Q: What is the starting design, and how does it sit on its target?

A: It is a 63-residue, three-helix minibinder against a malic enzyme NAD-binding domain-containing protein from Aliarcobacter butzleri. Every structure and binding effect here is computed, not measured.

Target: MHDDQHGTAIITSAALMNASEMIDIKIEDMKIVVVGAGAAAIACSTMYKELGVKNLIMCDSKGVIHKGRTDLNKYKKEFITQTDITTMEEAFKDANMVLGLSKPGTFSQEHIKLMSEEPIVFTLANPTPELFPEEVFEVKPKAIVGTGRSDCPNQVNNVLGFPFIFRGALDVQARTK

Starting binder: MRMTSREKGRKIVKVFSRRLSKEVLKEVAKRAREQVRKAVKDNPKNRLYRIVLNEIEIIEELL

This is the structural model for those sequences.
């Protein structure tokens, strides 16, 4: 049980470090929104903070985990925002990254529109991601998108590998040669 | 300026070792590798999955 949440945390930590280099923003300077407050979200967010993330805003099913919340367990209390932000729209505004560990429909294209120009969008909900990569690209064509699905039924994961994952990996190979 | 895959692996091991024993971290890394291998197999054109797989394999070497 703990192993699955930390396995997700290892994978997303490796992916975070690579994605931050691709968009040229130091991890310490990133604004990260985590949508989901289950065991995996807590584990990932804890490790992100240990890796140097300073600006992380967590949301559960009732929205932003802010100081006015009275319904928080001890794990969520560690992620009460230090700012006056109380809405998901405020959380997403100019965010560099969203880590989705929740369910379809917990955030929308309208939230993605509020993010930075080159956002990192990890939609890791299973079995269905919160948004499909093509929905993200419709509003943020420069996004770096990752999903938790290894068996996505369309070629979107392959297309993601083509637009920016392939571009990133192929561009690195071309630039280093 | 950019970290090598081995430097990234060392940092991840350092951070996770504060919370997990070596034995637990080895098992977690093995399971992470298995998940990412499945993603690579199912999405062979996805270079990010291959990069992440390589880094997890390095993490396993360091443990």
């Amino acid at each position: 049980m703990h192993d699955d949440q930390h396995g997700t945390a290892i994978i997303t930590s490796a992916a975070l470090m690579n994605a931050s280099e691709m968009i040229d923003i130091k991890i310490e300077d990133m604004k990260i929104v985590v949508v989901g407050a289950g065991a995996a979200a807590i584990a990932c967010s804890t490790m992100y903070k240990e890796l140097g993330v300073k600006n992380l805003i967590m949301c559960d099913s009732k929205g932003v985990i802010h100081k006015g919340r009275t319904d928080l367990n001890k794990y969520k209390k560690e992620f009460i925002t230090q700012t006056d932000i109380t809405t998901m729209e405020e959380a997403f505004k100019d965010a560099n990254m969203v880590l989705g560990l929740s369910k379809p429909g917990t955030f929308s294209q309208e939230h993605i529109k509020l993010m930075s120009e080159e956002p990192i969008v990890f939609t890791l909900a299973n079995p269905t991601p919160e948004l499909f990569p093509e929905e993200v690209f419709e509003v943020k064509p420069k996004a770096i998108v990752g999903t938790g699905r290894s068996d996505c039924p369309n070629q979107v994961n392959n297309v993601l590998g083509f637009p920016f994952i392939f571009r990133g990996a192929l561009d690195v190979q071309a630039r280093t040669k | 300026m950019r970290m090598t895959s081995r430097e990234k692996g060392r940092k991840i091991v350092k951070v996770f070792s504060r919370r997990l024993s070596k034995e637990v971290l080895k098992e977690v890394a093995k399971r992470a590798r298995e998940q990412v291998r499945k993603a690579v197999k199912d999405n062979p054109k996805n270079r990010l999955y291959r990069i992440v797989l390589n880094e997890i394999e390095i993490i396993e070497e360091l443990l």

The binder's first helix lays I12, V15 and F16 across a largely nonpolar patch that includes target I10, A14, M17, M47 and L51. At the edges, binder K8 forms a salt bridge with target E21, as R18 and R19 do with target E50. The second helix covers target I10 and I11, and the third reaches target A14, A15 and N18. Each mutant is built on and compared with the template, the best design up to that point.

Q: What does Q35→A do in the second helix?

A: It is predicted to be harmless, and the template stays. Q35 rests against target I11, a contact that seems dispensable, though the mutant's placement is too uncertain to say what alanine does.

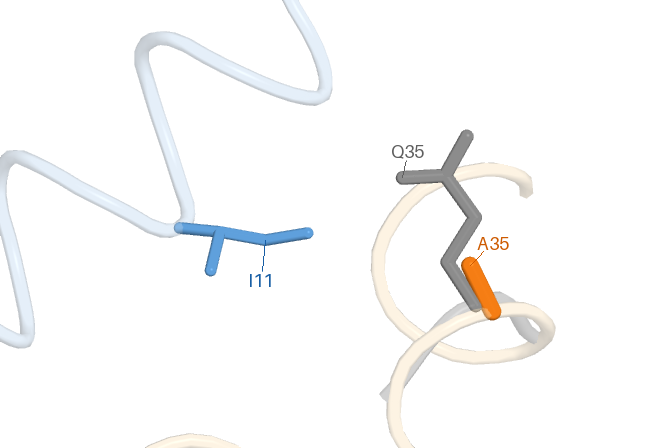
Q35→A near target I11, overlaid on the template's pose, with the old side chain gray, the new one orange and target residues blue. These views use one predicted model apiece and draw its polar contacts as dashes; the text goes by what most predictions agree on, which may be fewer bonds.

Q: And I12→V + I59→L?

A: The pair is predicted to diminish binding. I12 sits against target S13, A14 and M17, while I59 only grazes target I10. The shorter valine may underfill the patch, but there is no reliable pose, and either edit could be responsible.

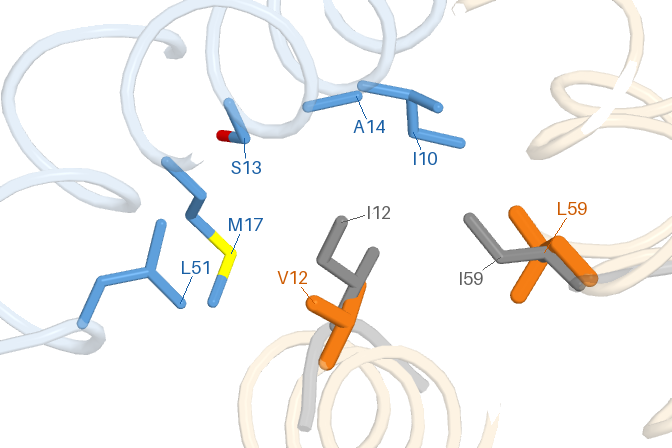
I12→V + I59→L overlaid on the template's pose, near target I10, S13, A14, M17 and L51.

Q: What about K8→S in the first helix?

A: Predicted binding is about unchanged, so K8 stays. Serine still touches target M17 but loses the hydrogen bond to target N18 and the salt bridge to target E21. The binder shifts, bringing its I51 against target N18 and its E55 against target A14, which may compensate.

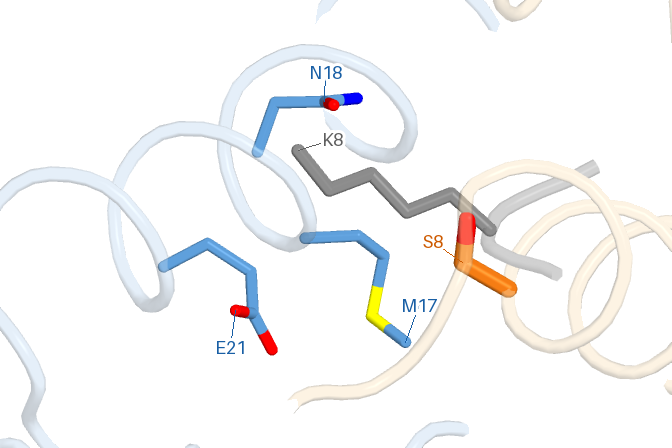
K8→S with target M17, N18 and E21.

Q: How does N43→R + E55→R fare?

A: It is predicted to be harmful. Loop residue N43 hydrogen-bonds to the backbone of target S150, and E55 to target N18. Long, positive arginines might disrupt either bond, but the mutant cannot be placed with confidence.

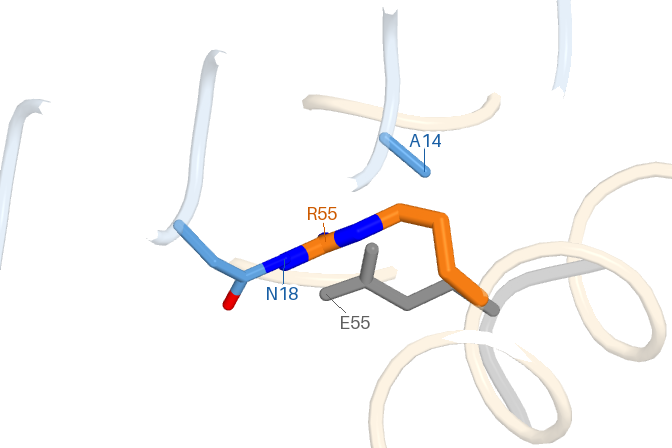
E55→R overlaid on the template's pose, near target A14 and N18.

Q: What comes of V52→T + I56→L in the third helix?

A: Together they are predicted to boost binding, and this becomes the template. V52 touches target A14 and A15, whereas threonine keeps only A15. I56 just brushes target I10 and I11, whereas leucine settles against target A14. As the pose shifts, binder L48, I51 and E55 gain contacts with target A19, N18 and A14, respectively. The helix seems better seated, though neither edit can be credited alone.

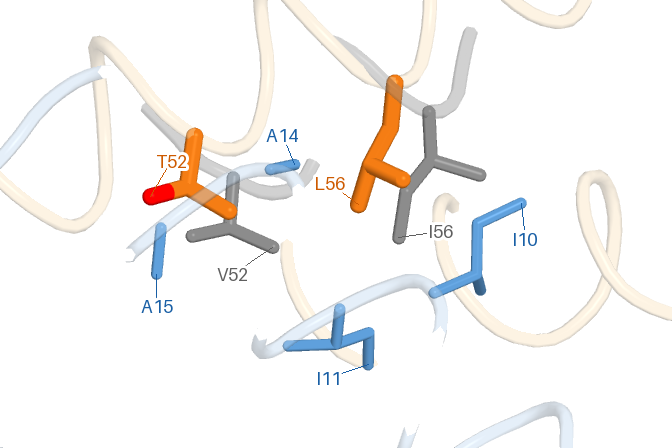
V52→T + I56→L with target I10, I11, A14 and A15.

Q: And R19→P + R47→K?

A: This is predicted to diminish binding sharply, and no dependable pose emerges. R47 has no steady target contact, but R19 lies against target M47 and pairs with target E50. Proline cannot form that salt bridge and may distort the end of the first helix.

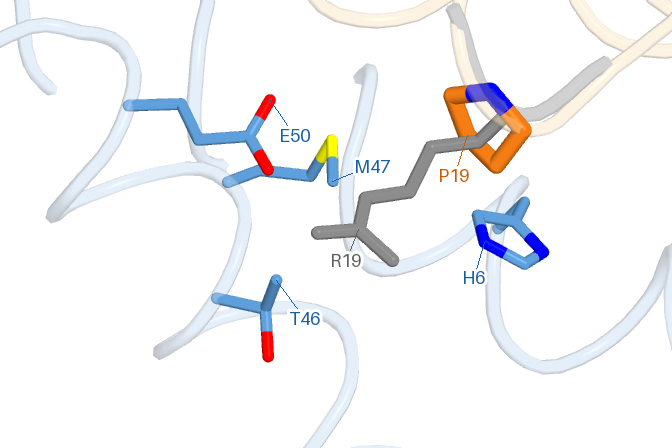
R19→P overlaid on the template's pose, near target H6, T46, M47 and E50.

Q: What happens with L20→F + Q35→L?

A: A large loss of binding is predicted. Loop residue L20 touches target H6, while Q35 has no stable contact in this template. A bulky ring may fit poorly beside that histidine, but with the placement uncertain, the cause stays open.

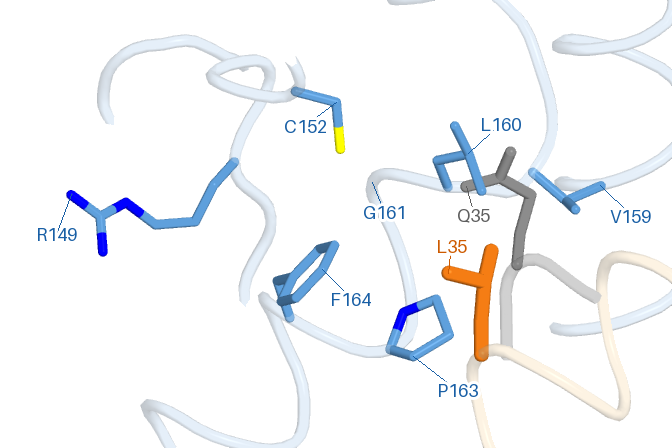
Q35→L with target R149, C152, V159, L160, G161, P163 and F164.

Q: What about A32→G alone?

A: It is predicted to be harmful. Alanine's methyl group nestles against target I11; glycine hardly reaches it, and the pose moves. Lost packing and a more flexible second helix are both plausible causes.

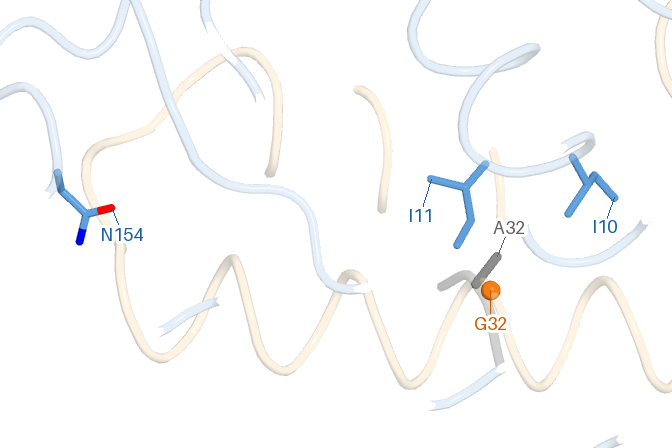
A32→G with target I10, I11 and N154.

Q: How does R19→Y do?

A: Tyrosine is predicted to diminish binding greatly. It replaces arginine's flexible, charged reach toward target M47 and E50 with a large, rigid ring. That may be a poor fit, though no trustworthy pose confirms it.

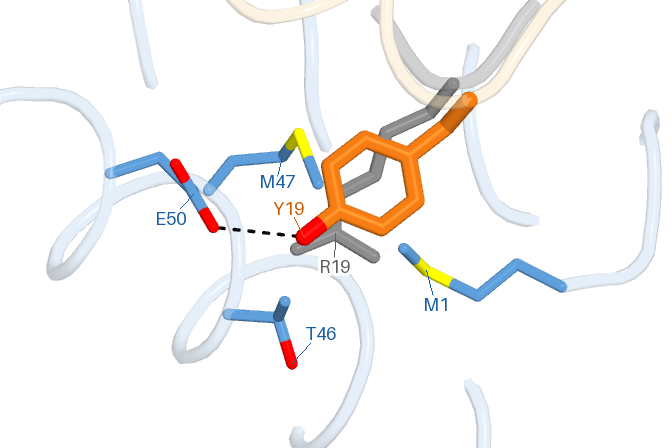
R19→Y with target M1, T46, M47 and E50.

Q: And G9→A + R19→H?

A: This pair is predicted to be helpful and is carried forward. H19 keeps the contact with target M47 and both touches and hydrogen-bonds to target E50, so the salt bridge appears replaceable. Binder position 9 has no steady target contact either way, but alanine may stabilize the helix, so the credit is unresolved. Elsewhere, binder L48 gains target N18 and E55 loses target A14.

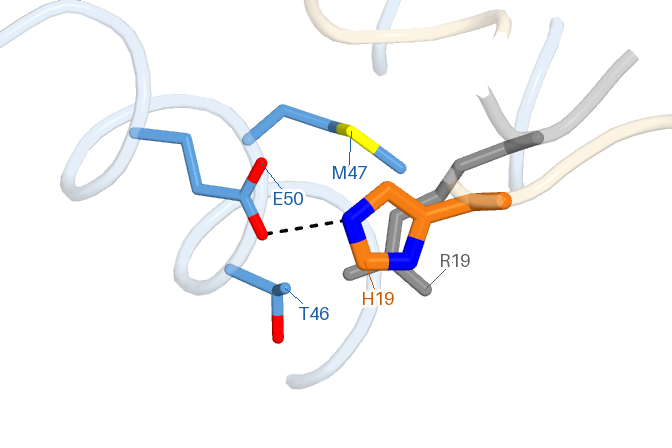
R19→H with target T46, M47 and E50.

Q: What does L20→V + V24→A do?

A: It is predicted to diminish binding. V20 still touches target H6, but A24 loses valine's contact with target M1, and the binder shifts. Trimming both side chains may leave this end too loosely packed.

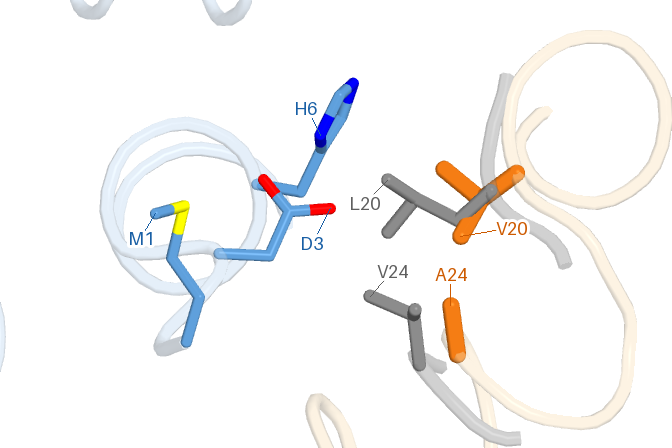
L20→V + V24→A with target M1, D3 and H6.

Q: What about S5→Q in the first helix?

A: Glutamine is predicted to boost binding and joins the template. Serine has no steady target contact, and glutamine only skims target N18. The pose adjusts and binder E55 regains target A14, but these small changes do not clearly explain the gain.

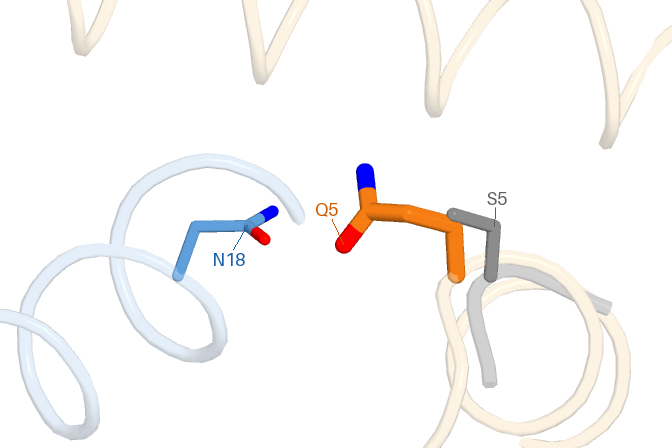
S5→Q with target N18.

Q: How does M3→R + R47→Q fare?

A: It is predicted to be very harmful. M3 lies against target M17, whereas arginine only brushes target M17 and E21. Q47 grazes target L170, where R47 has no steady partner, and the shifted binder brings its Y49 against target I165. Losing the methionine's nonpolar contact may matter, though it is not isolated.

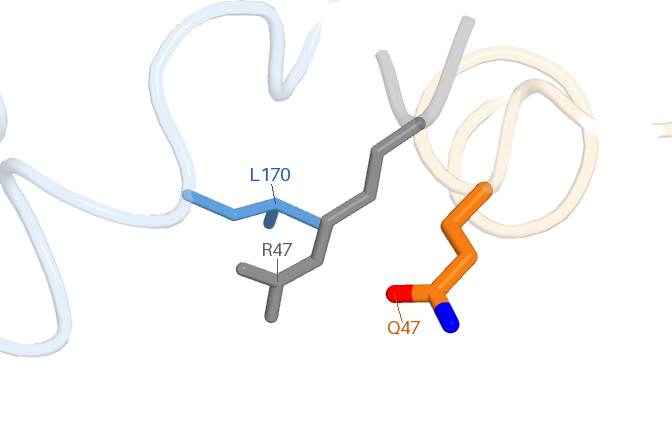
R47→Q near target L170, with the old binder laid onto the new pose.

Q: And K8→E + F16→Y?

A: Predicted binding falls steeply, with no reliable pose. Glutamate puts a negative charge where K8 pairs with target E21. Tyrosine adds a hydroxyl where F16 fits among target A9, I10, S13 and M47. Either charge repulsion or a buried polar group could be to blame.

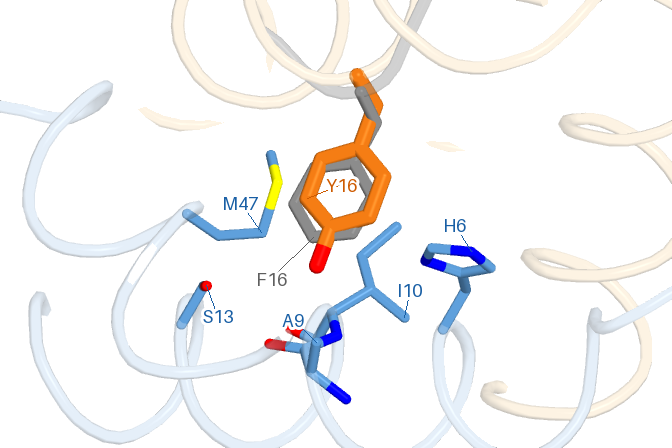
F16→Y with target H6, A9, I10, S13 and M47.

Q: What happens with I51→V + E55→K?

A: These edits are predicted to diminish binding markedly. Locally little is lost: V51 still touches target N18, while K55 keeps target A14 and, like binder T52, gains a hydrogen bond to N18. But the pose shifts, binder K8 loses its own bond to N18, and binder M3 and V28 leave target M17 and D3. Those losses may outweigh the gains.

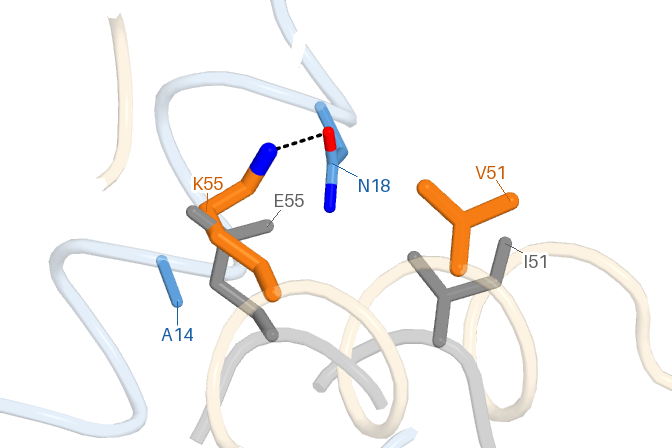
I51→V + E55→K with target A14 and N18.

Q: What about I51→L?

A: It is predicted to be helpful, giving a new template. Both side chains rest on target N18. Binder R2 gains target E21 while I12 loses target M17, so the contacts offer no clear explanation; leucine's greater preference for helices may contribute.

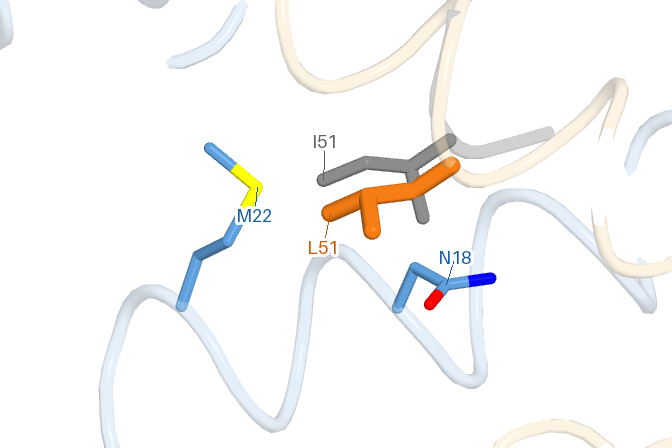
I51→L with target N18 and M22.

Q: And R18→F + L51→A on the binder?

A: The combination is predicted to be harmless, but the template stays. F18 gives up the salt bridge with target E50 and finds no steady partner, while A51 still touches target N18. Binder L48 and L56 gain target I144 and I10, perhaps offsetting the loss.

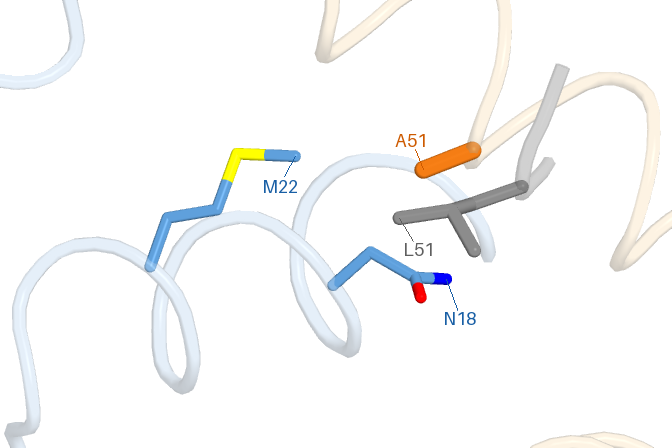
Binder L51→A with target N18 and M22.

Q: What does F16→M + H19→Y do?

A: It is predicted to be strongly harmful. Of phenylalanine's partners, target A9, I10, S13 and M47, methionine keeps only M47. Y19 still hydrogen-bonds to target E50 but loses M47. Binder I12 and V28 also leave target I10, and V15 leaves target L51. Although binder L48 and I59 gain target I144 and I10, the central packing appears to loosen.

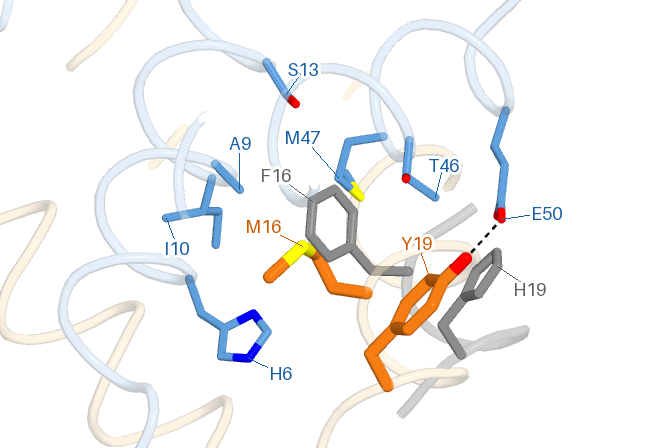
F16→M + H19→Y with target H6, A9, I10, S13, T46, M47 and E50.

Q: And F16→E + E55→D?

A: This is predicted to diminish binding severely, and the placement becomes uncertain. Glutamate brings a charge to the ring's largely nonpolar site, and the shorter aspartate may not match E55's reach to target A14 and N18. Either could contribute.

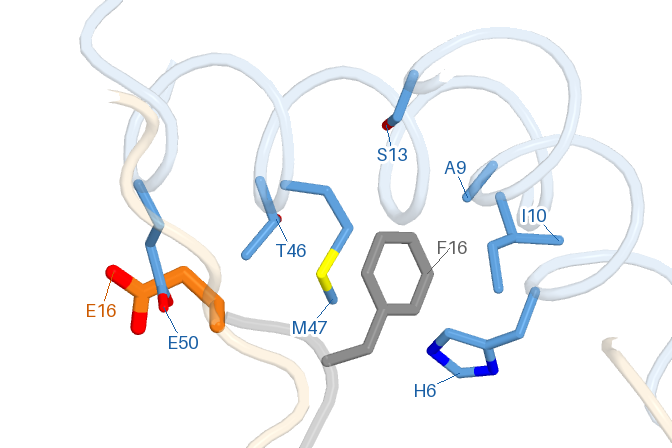
F16→E overlaid on the template's pose, near target H6, A9, I10, S13, T46, M47 and E50.

Q: Which design is best overall?

A: The one carrying S5→Q + G9→A + R19→H + I51→L + V52→T + I56→L. It has a confidently modelled interface and is predicted to bind far better than the start.

Final binder: MRMTQREKARKIVKVFSRHLSKEVLKEVAKRAREQVRKAVKDNPKNRLYRLTLNELEIIEELL

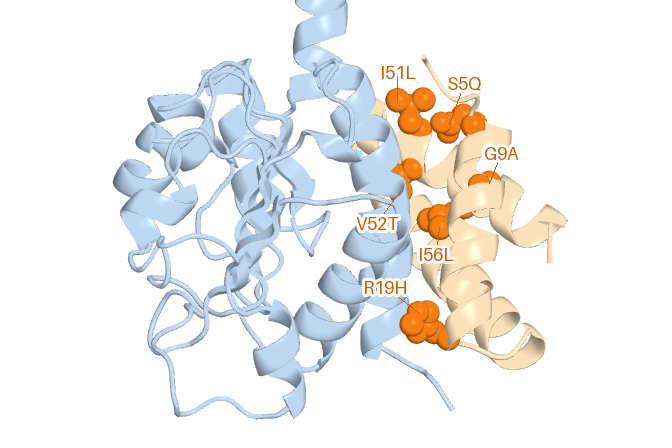
The final complex, with the target pale blue, the binder pale orange and side chains that differ from the start as orange spheres.

Q: What does this target want from a binder?

A: The predictions favor a nonpolar center, with binder I12, V15 and F16 covering the patch around target I10, A14 and M47, A32 against target I11, and M3 against target M17. In the third helix they favor L48, L51, T52 and L56 along target A14, A15 and N18. At the rim, they favor designs with a compact histidine at binder position 19 for target E50, and with E55 near target N18. The salt bridges from binder K8 and R18 appear less essential.

They disfavor glycine at binder position 32 and tyrosine at 19. Proline at 19 and replacements for L20, F16 or E55 also fare poorly, though always alongside another edit, so those warnings are less certain.